# A minibinder for an HTH crp-type domain-containing protein

The target is an HTH crp-type domain-containing protein from Deltaproteobacteria bacterium RBG_13_47_9.

Target sequence: MGPTSVFRDRPSSGSIQALAETRVLRFKKEDIISFIFNHPQVSLEIIKVLAARVSELNRRLRDVVGERVEQRLLRVMLTLSHRYGTTLNITRHELAEMVGATTETVIRILSSLKKKKIIASARGKTIILDEAKLRLLSDIL

Starting binder: SSEEEEKEAAAALLKLIGGDMDKIEVSPEEDEDALGEEDLEYLFEEAKKKGIPLERFAQFMAKMLEAIFEADDDDDDLVVTVTPPV

Co-folded model of the target and the binder:
Amino acid sequence: MGPTSVFRDRPSSGSIQALAETRVLRFKKEDIISFIFNHPQVSLEIIKVLAARVSELNRRLRDVVGERVEQRLLRVMLTLSHRYGTTLNITRHELAEMVGATTETVIRILSSLKKKKIIASARGKTIILDEAKLRLLSDIL
Amino acid sequence: SSEEEEKEAAAALLKLIGGDMDKIEVSPEEDEDALGEEDLEYLFEEAKKKGIPLERFAQFMAKMLEAIFEADDDDDDLVVTVTPPV
């Protein structure tokens, strides 16, 4: 028990848990690549992992930057349509202020709705062509 | 001994591969006493014996690849630093 008792009471400099228990393994880049090349089942699984990460990041980006703004914009447009009719006499800047987004973001969303033939643009005004589909999109989100 | 230390480091790494991957740090560093492909094979076989899913081992390998492709110098080795669980 002699040497063990000497060492066990020594939390030396940087003896905070991380320093005393940190372990290091070193690998050559070429060996990592060779291992992956020689184990196709690992290679395929790595591809699946990376594809899943890309899909999740795209989903999170849409949730944070785009889809919440789109949901708010759809609801504002429906409210305006109910109150004032299908021709919305409101600027894209005003819509952006109402939904807490940039004018460019609103323009992008309106362009998408136009491609889906839910709205049209005429003389700087937004015209709702398919209110039922606009409402459906708003309820799904 | 050095062999005993490597086995203990491998065991700690395998616990993190099966658990908290965020405590595994990978960074490029110059080559000194690098492990070979046989040591990666050992880790893979031990992961299988311990029931670590292939997906988890693949996540670890993906971390290694990300570090390789982020390195500016092709001569750098990878250093895997294991932060022990709390």

All structures and outcomes here are predicted by a model, and none has been checked by experiment.

## p.Glu29Pro, p.Leu78Ile, p.Pro84Gly

Binder Glu29 forms a salt bridge with target Arg26, Leu78 touches target Phe27 and Ile32, and Pro84 meets target Glu21 and Thr22. What does replacing all three do?

The mutant ranks lower. Ile78 keeps leucine's contacts, but Pro29 cannot form the salt bridge and Gly84 only grazes the target. Either loss could contribute.

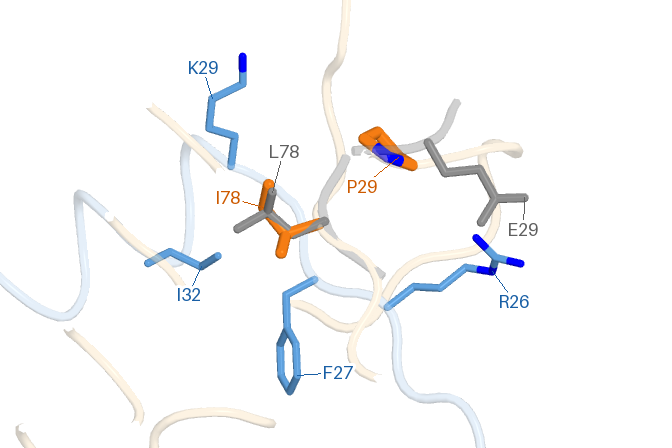
p.Leu78Ile and p.Glu29Pro near target Arg26, Phe27 and Ile32, with old side chains gray, new ones orange and target residues blue. Dashes in these pictures mark polar contacts in a single prediction; some don't hold up in repeat predictions, and the text doesn't count them.

## p.Glu41Thr, p.Leu78Ala

Binder Glu41 hydrogen-bonds to target His39, while Leu78 rests on target Ile32. Will smaller residues serve?

The ranking barely moves, and the starting binder remains the working design. Both contacts go, suggesting neither is essential, while Ala78 keeps its backbone bond to target Phe27.

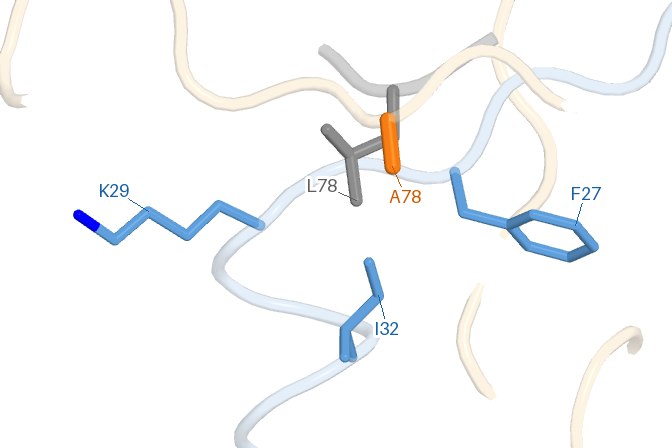
p.Leu78Ala beside target Phe27, Lys29 and Ile32.

## p.Leu40Ile, p.Glu41Tyr, p.Phe44Leu

In the binder's second helix, Leu40 touches target Phe27, Ile32 and Phe35, Glu41 bonds to target His39, and Phe44 covers target Phe35, His39 and Val42. How does reshaping this face fare?

The modelled interaction gets weaker. Ile40 keeps the same partners, Tyr41 trades the hydrogen bond for packing, and Leu44 loses target His39. The missing ring at 44 may matter.

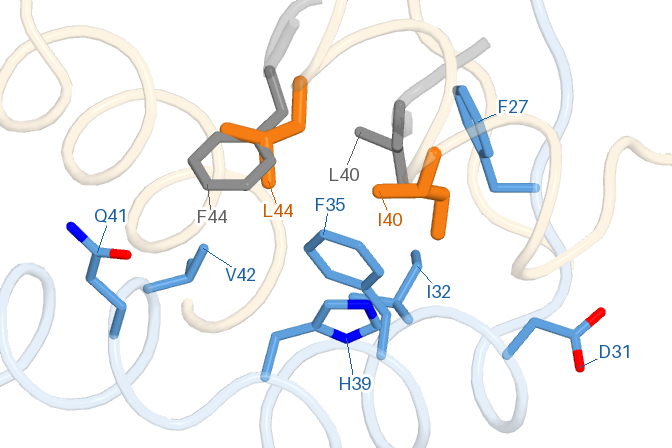
p.Leu40Ile and p.Phe44Leu near target Phe27, Ile32, Phe35, His39 and Val42.

## p.Glu30Asp, p.Ala34Val, p.Val86Arg

Of these binder residues, only Ala34 has steady contacts, with target Arg26 and Lys28. What follows from replacing them?

Predicted binding is essentially unchanged. Val34 keeps alanine's partners, and the other two still make no lasting contact.

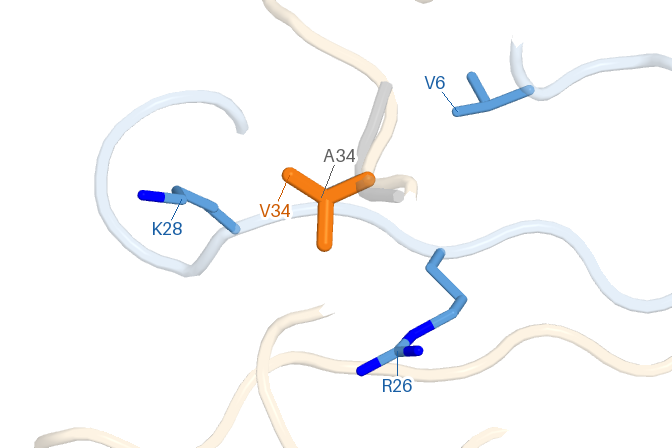
p.Ala34Val near target Arg26 and Lys28, with the old binder laid onto the new pose.

## p.Leu35Met, p.Glu55Arg, p.Asp76Glu

Binder Leu35 lies along target Leu25 to Phe27, bonding to Arg26's backbone. Glu55 grazes target Glu45 and Val49, and Asp76 grazes target Lys29. How does this mutant compare?

It is a better predicted binder and becomes the working design. Met35 loses leucine's contacts and Glu76 stays peripheral, but Arg55 packs against target Glu45 and binder Leu13 reaches target Phe27. A positive charge near that glutamate plausibly helps, though no replacement is tested alone.

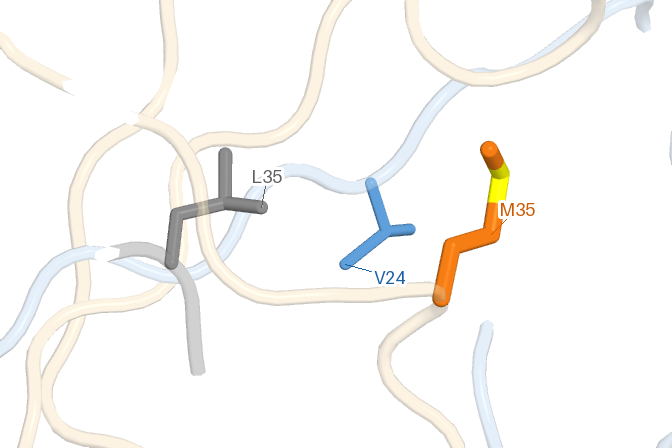
p.Leu35Met near target Val24, with the old binder laid onto the new pose.

## p.Glu32Pro, p.Leu65Tyr, p.Asp77Pro

Binder Leu65 sits against target Ile36 and Ile46, Asp77 touches target Arg26 and Lys28, and Glu32 brushes that arginine. What do two prolines and a tyrosine bring?

The mutant ranks about level and is not kept. The pose shifts, neither proline holds a contact, and Tyr65 meets target Ile33 and Ile36. A ring apparently fits this hydrophobic patch.

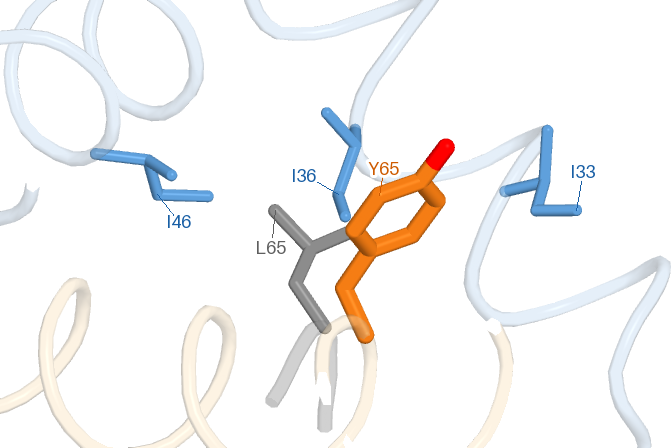
p.Leu65Tyr near target Ile33, Ile36 and Ile46.

## p.Asp33Arg, p.Phe44Val

Binder Asp33 has no steady partner, whereas Phe44 spans target Phe35, His39 and Val42. What happens with arginine and valine?

The modelled interaction gets much weaker. Arg33 skims target Arg26, and Val44 retains only target Phe35. Valine is probably too short to cover this surface, although the new charge may also count.

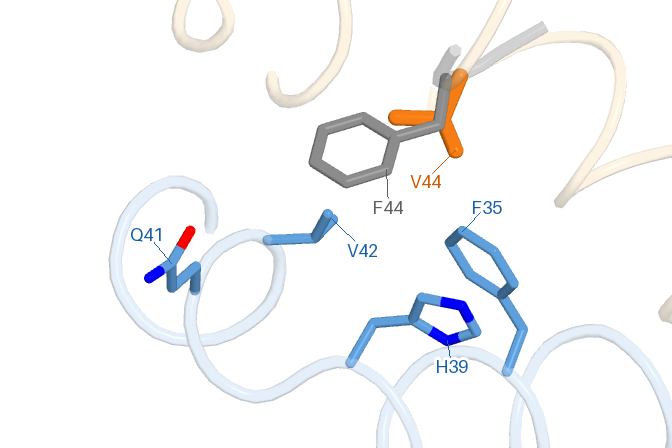
p.Phe44Val near target Phe35, His39 and Val42.

## p.Phe57Met, p.Leu65Ala

In the binder's third helix, Phe57 meets target Phe35, and Leu65 meets target Ile36 and Ile46. Can methionine and alanine stand in?

This mutant is far less likely to bind, by the model. Neither new residue holds a contact, and the pose shifts. Lost hydrophobic packing at one or both sites is the likely cause.

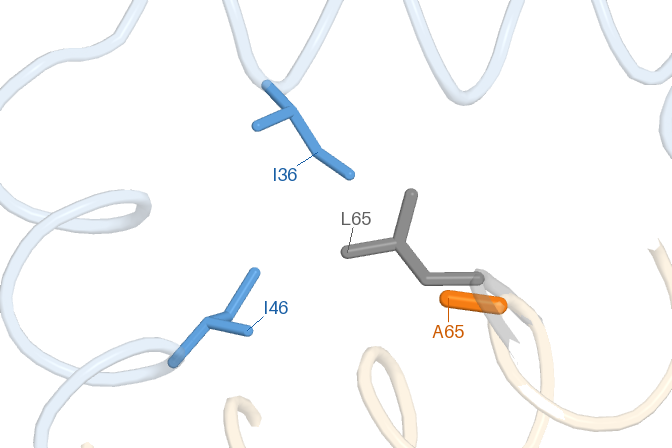
p.Leu65Ala near target Ile36 and Ile46.

## p.Met61Tyr, p.Leu65Lys

Binder Met61 and Leu65 share target Ile36 and Ile46, and Met61 also reaches target Phe35. How do tyrosine and lysine perform here?

The pair is expected to reduce affinity sharply, and the model finds no reliable placement. Tyrosine may crowd the site, while lysine would put a charge among hydrophobic side chains.

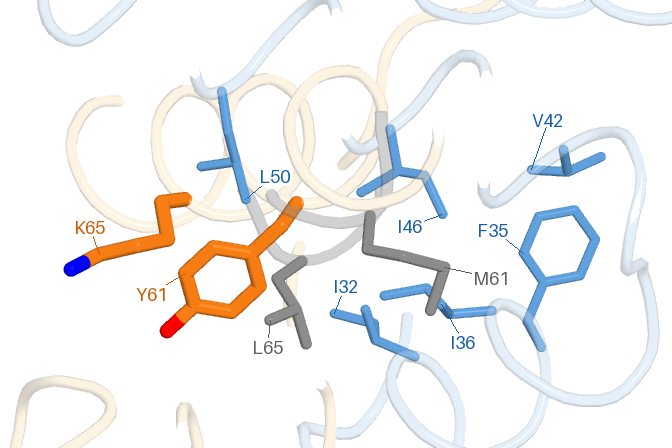
p.Met61Tyr and p.Leu65Lys near target Phe35, Ile36 and Ile46.

## p.Ala9Lys, p.Phe44Met, p.Leu65Pro

Binder Ala9 touches target Arg23 and Leu25, while Phe44 and Leu65 lie on the target's Phe35 and Ile36, respectively. What is the combined effect?

The mutant ranks far lower, with no dependable pose. Proline could disrupt the third helix, Met44 lacks a ring, and Lys9 might repel target Arg23. These effects cannot be separated.

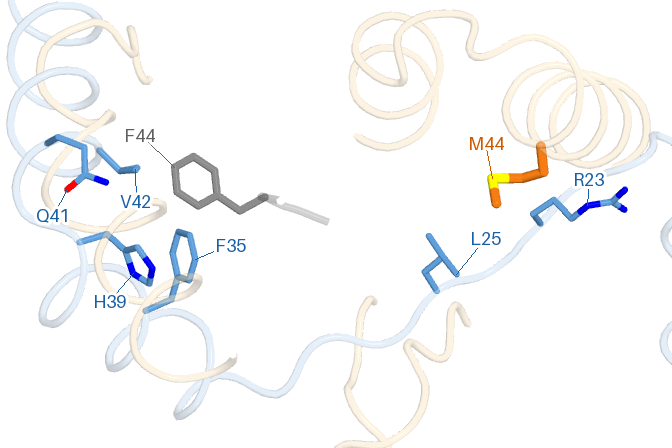
p.Phe44Met near target Phe35, His39 and Val42, with the mutant laid onto the earlier design's pose.

## p.Ala10Met, p.Arg55Asn

Binder Ala10 hardly reaches target Leu25, and Arg55 lies against target Glu45. Which way does this pair move the prediction?

The result is a poorer predicted binder. Met10 now packs on target Leu25, and Asn55 still touches target Glu45, but without a charge. That fits a preference for arginine here, although contacts elsewhere also rearrange.

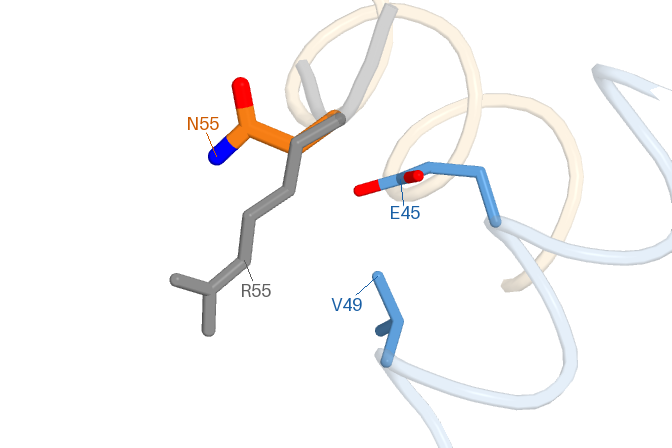
p.Arg55Asn near target Glu45 and Val49.

## p.Asp33Glu, p.Leu65Phe

Binder Asp33 lacks a steady contact, and Leu65 covers target Ile36 and Ile46. What do larger side chains do?

The ranking holds about steady, so the working design stays. Glu33 remains unengaged and Phe65 keeps both isoleucines, suggesting that position 65 accepts various bulky hydrophobic residues.

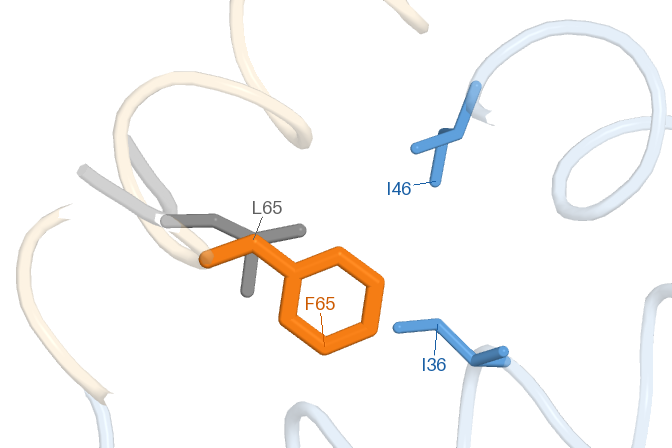
p.Leu65Phe beside target Ile36 and Ile46.

## p.Glu37Asp, p.Pro85Lys

Binder Glu37 touches target Lys28 but sits near the like-charged target Asp31, while Pro85 has no steady partner. How do aspartate and lysine compare?

The modelled interaction gets stronger, and this becomes the working design. The pose shifts: Asp37 makes a backbone hydrogen bond with target Arg26, Leu78 makes one with target Lys29, and Lys85 grazes target Glu21. New backbone pairing and less repulsion may explain the gain, which belongs to the pair.

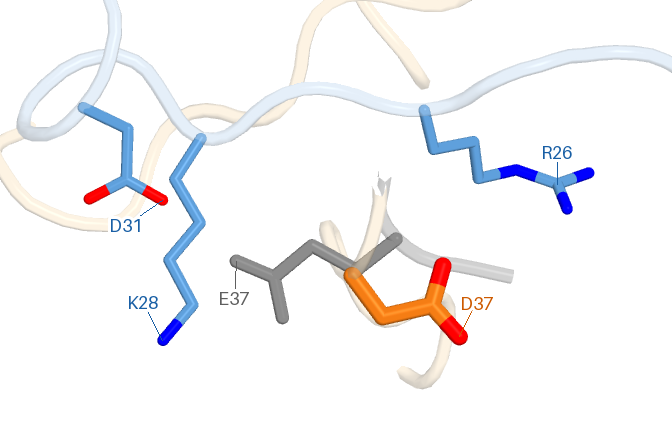
p.Glu37Asp near target Arg26, Lys28 and Asp31.

## p.Leu54Phe, p.Leu78Tyr

Binder Leu54 contacts target Gln41, Val42 and Glu45, and Leu78 lies against target Lys29. What comes of making both aromatic?

The mutant is a much poorer predicted binder. Both rings keep the old partners, but the pose moves, Ala9 leaves target Arg23 and Leu25, and Glu29 loses its salt bridge. The added bulk may displace the binder.

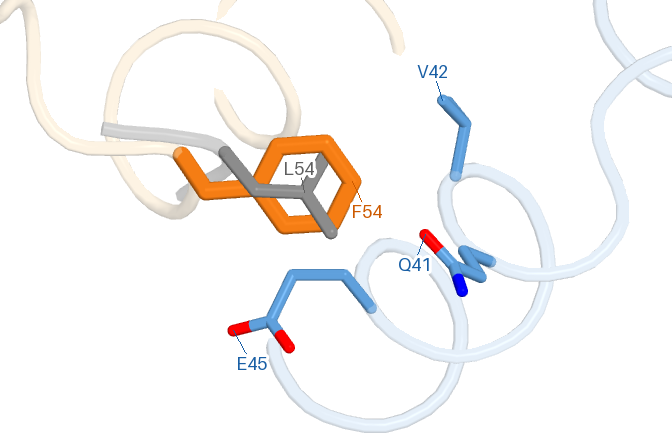
p.Leu54Phe near target Gln41, Val42 and Glu45.

## p.Glu41Val, p.Gln59Lys, p.Pro84Val

Binder Glu41 touches target Phe35 and bonds to target His39, Gln59 meets target Val49, and Pro84 rests on target Leu25. Does replacing them matter?

The model sees little difference, and the mutant is set aside. Val41 loses the hydrogen bond, Lys59 keeps its partner, and Val84 gains a backbone bond to target Arg23. Gains and losses may cancel.

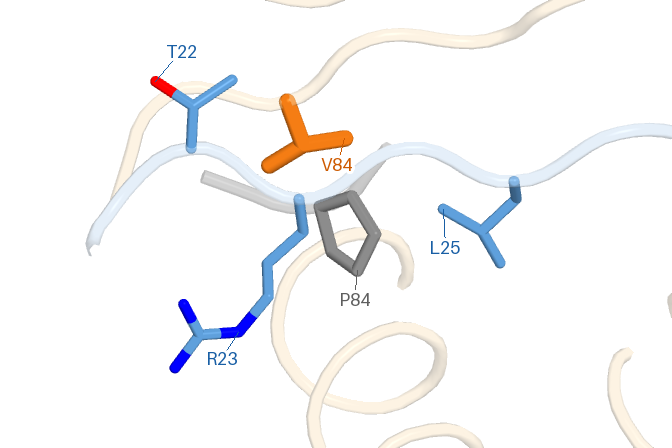
p.Pro84Val near target Thr22, Arg23 and Leu25.

## p.Ala9Asp, p.Glu41Asn, p.Pro84Lys

Binder Ala9 and Pro84 both touch target Leu25, Ala9 also meets target Arg23, and Glu41 bonds to target His39. What do these polar residues offer?

Expected affinity stays much the same, leaving the working design in place. Asp9 adds a salt bridge to target Arg23, perhaps offset by Asn41 and Lys84 largely losing contact.

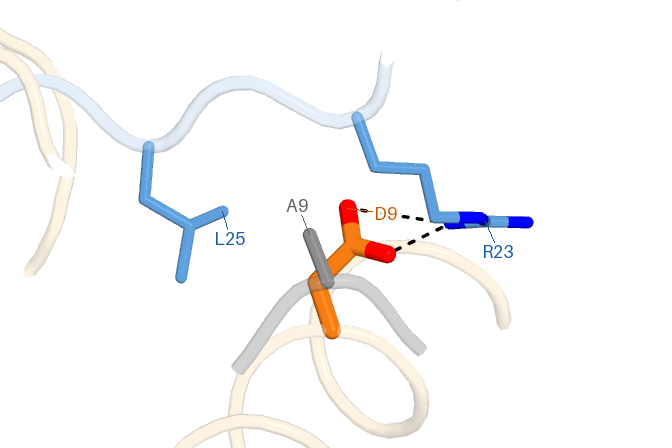
p.Ala9Asp beside target Arg23 and Leu25.

## p.Met64Phe, p.Thr81Glu

Binder Met64 lies on target Phe27 and Ile32, and the strand residue Thr81 on target Val24. How will this pair fare?

It is expected to reduce affinity. Phe64 keeps its partners, but Glu81 meets target Thr22 instead, and Asp37 loses its backbone bond. Disturbed pairing along the target's strand may be responsible.

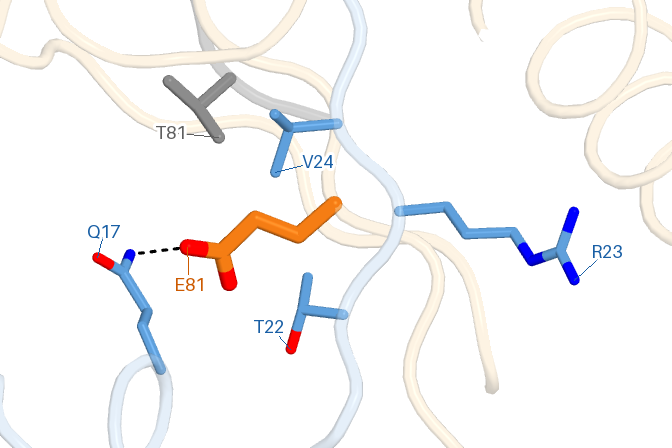
p.Thr81Glu near target Thr22, Arg23 and Val24, with the old binder laid onto the new pose.

## p.Glu29Tyr, p.Ala58Leu

Binder Glu29 pairs with target Arg26, and Ala58 sits against target Glu45 and Ile46. What do tyrosine and leucine change?

The mutant ranks much lower. Tyr29 loses the salt bridge, though Glu30 supplies another. Leu58 adds target Val42, but Phe44 loses that residue and Leu54 loses target Gln41, so leucine may be crowding its neighbours.

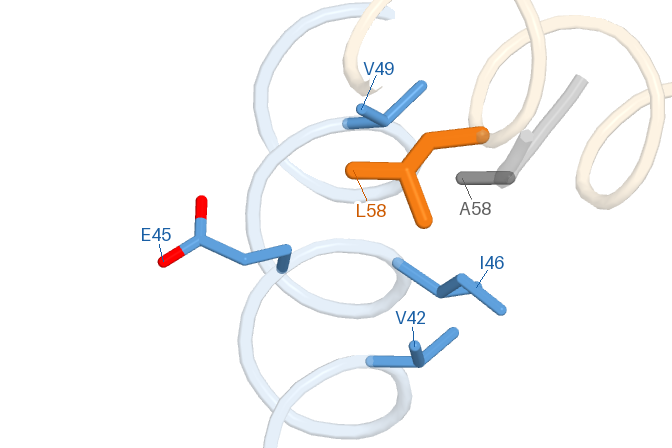
p.Ala58Leu near target Val42, Glu45 and Ile46.

## What this target wants

The best design carries p.Leu35Met, p.Glu37Asp, p.Glu55Arg, p.Asp76Glu and p.Pro85Lys. It ranks far higher than the start, with a confidently predicted interface.

Final binder: SSEEEEKEAAAALLKLIGGDMDKIEVSPEEDEDAMGDEDLEYLFEEAKKKGIPLRRFAQFMAKMLEAIFEADDDDEDLVVTVTPKV

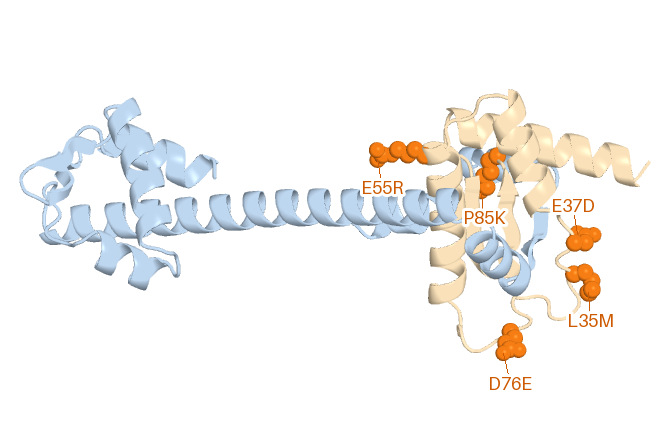
The final complex, with the target pale blue, the binder pale orange and side chains that differ from the start as orange spheres.

The predictions favor a hydrophobic binder face of Leu40, Phe44, Phe57, Met61, Met64 and Leu65 over target Phe27, Ile32, Phe35, Ile36, Val42 and Ile46. Position 44 appears to need its ring, 65 a bulky residue such as leucine, phenylalanine or tyrosine, and 58 a small one.

Around this core, they favor backbone pairing of binder Asp37, Glu38, Leu78, Val80 and Val82 with target Leu25 to Lys29, an acid at 29 facing target Arg26, and arginine at 55 near target Glu45. Binder positions 41 and 84 tolerate several residues.

Since every replacement comes with others, single-site lessons remain inferences. The predictions argue against shrinking the hydrophobic anchors, putting lysine or proline at 65, or adding bulk at 54, 58 and 61.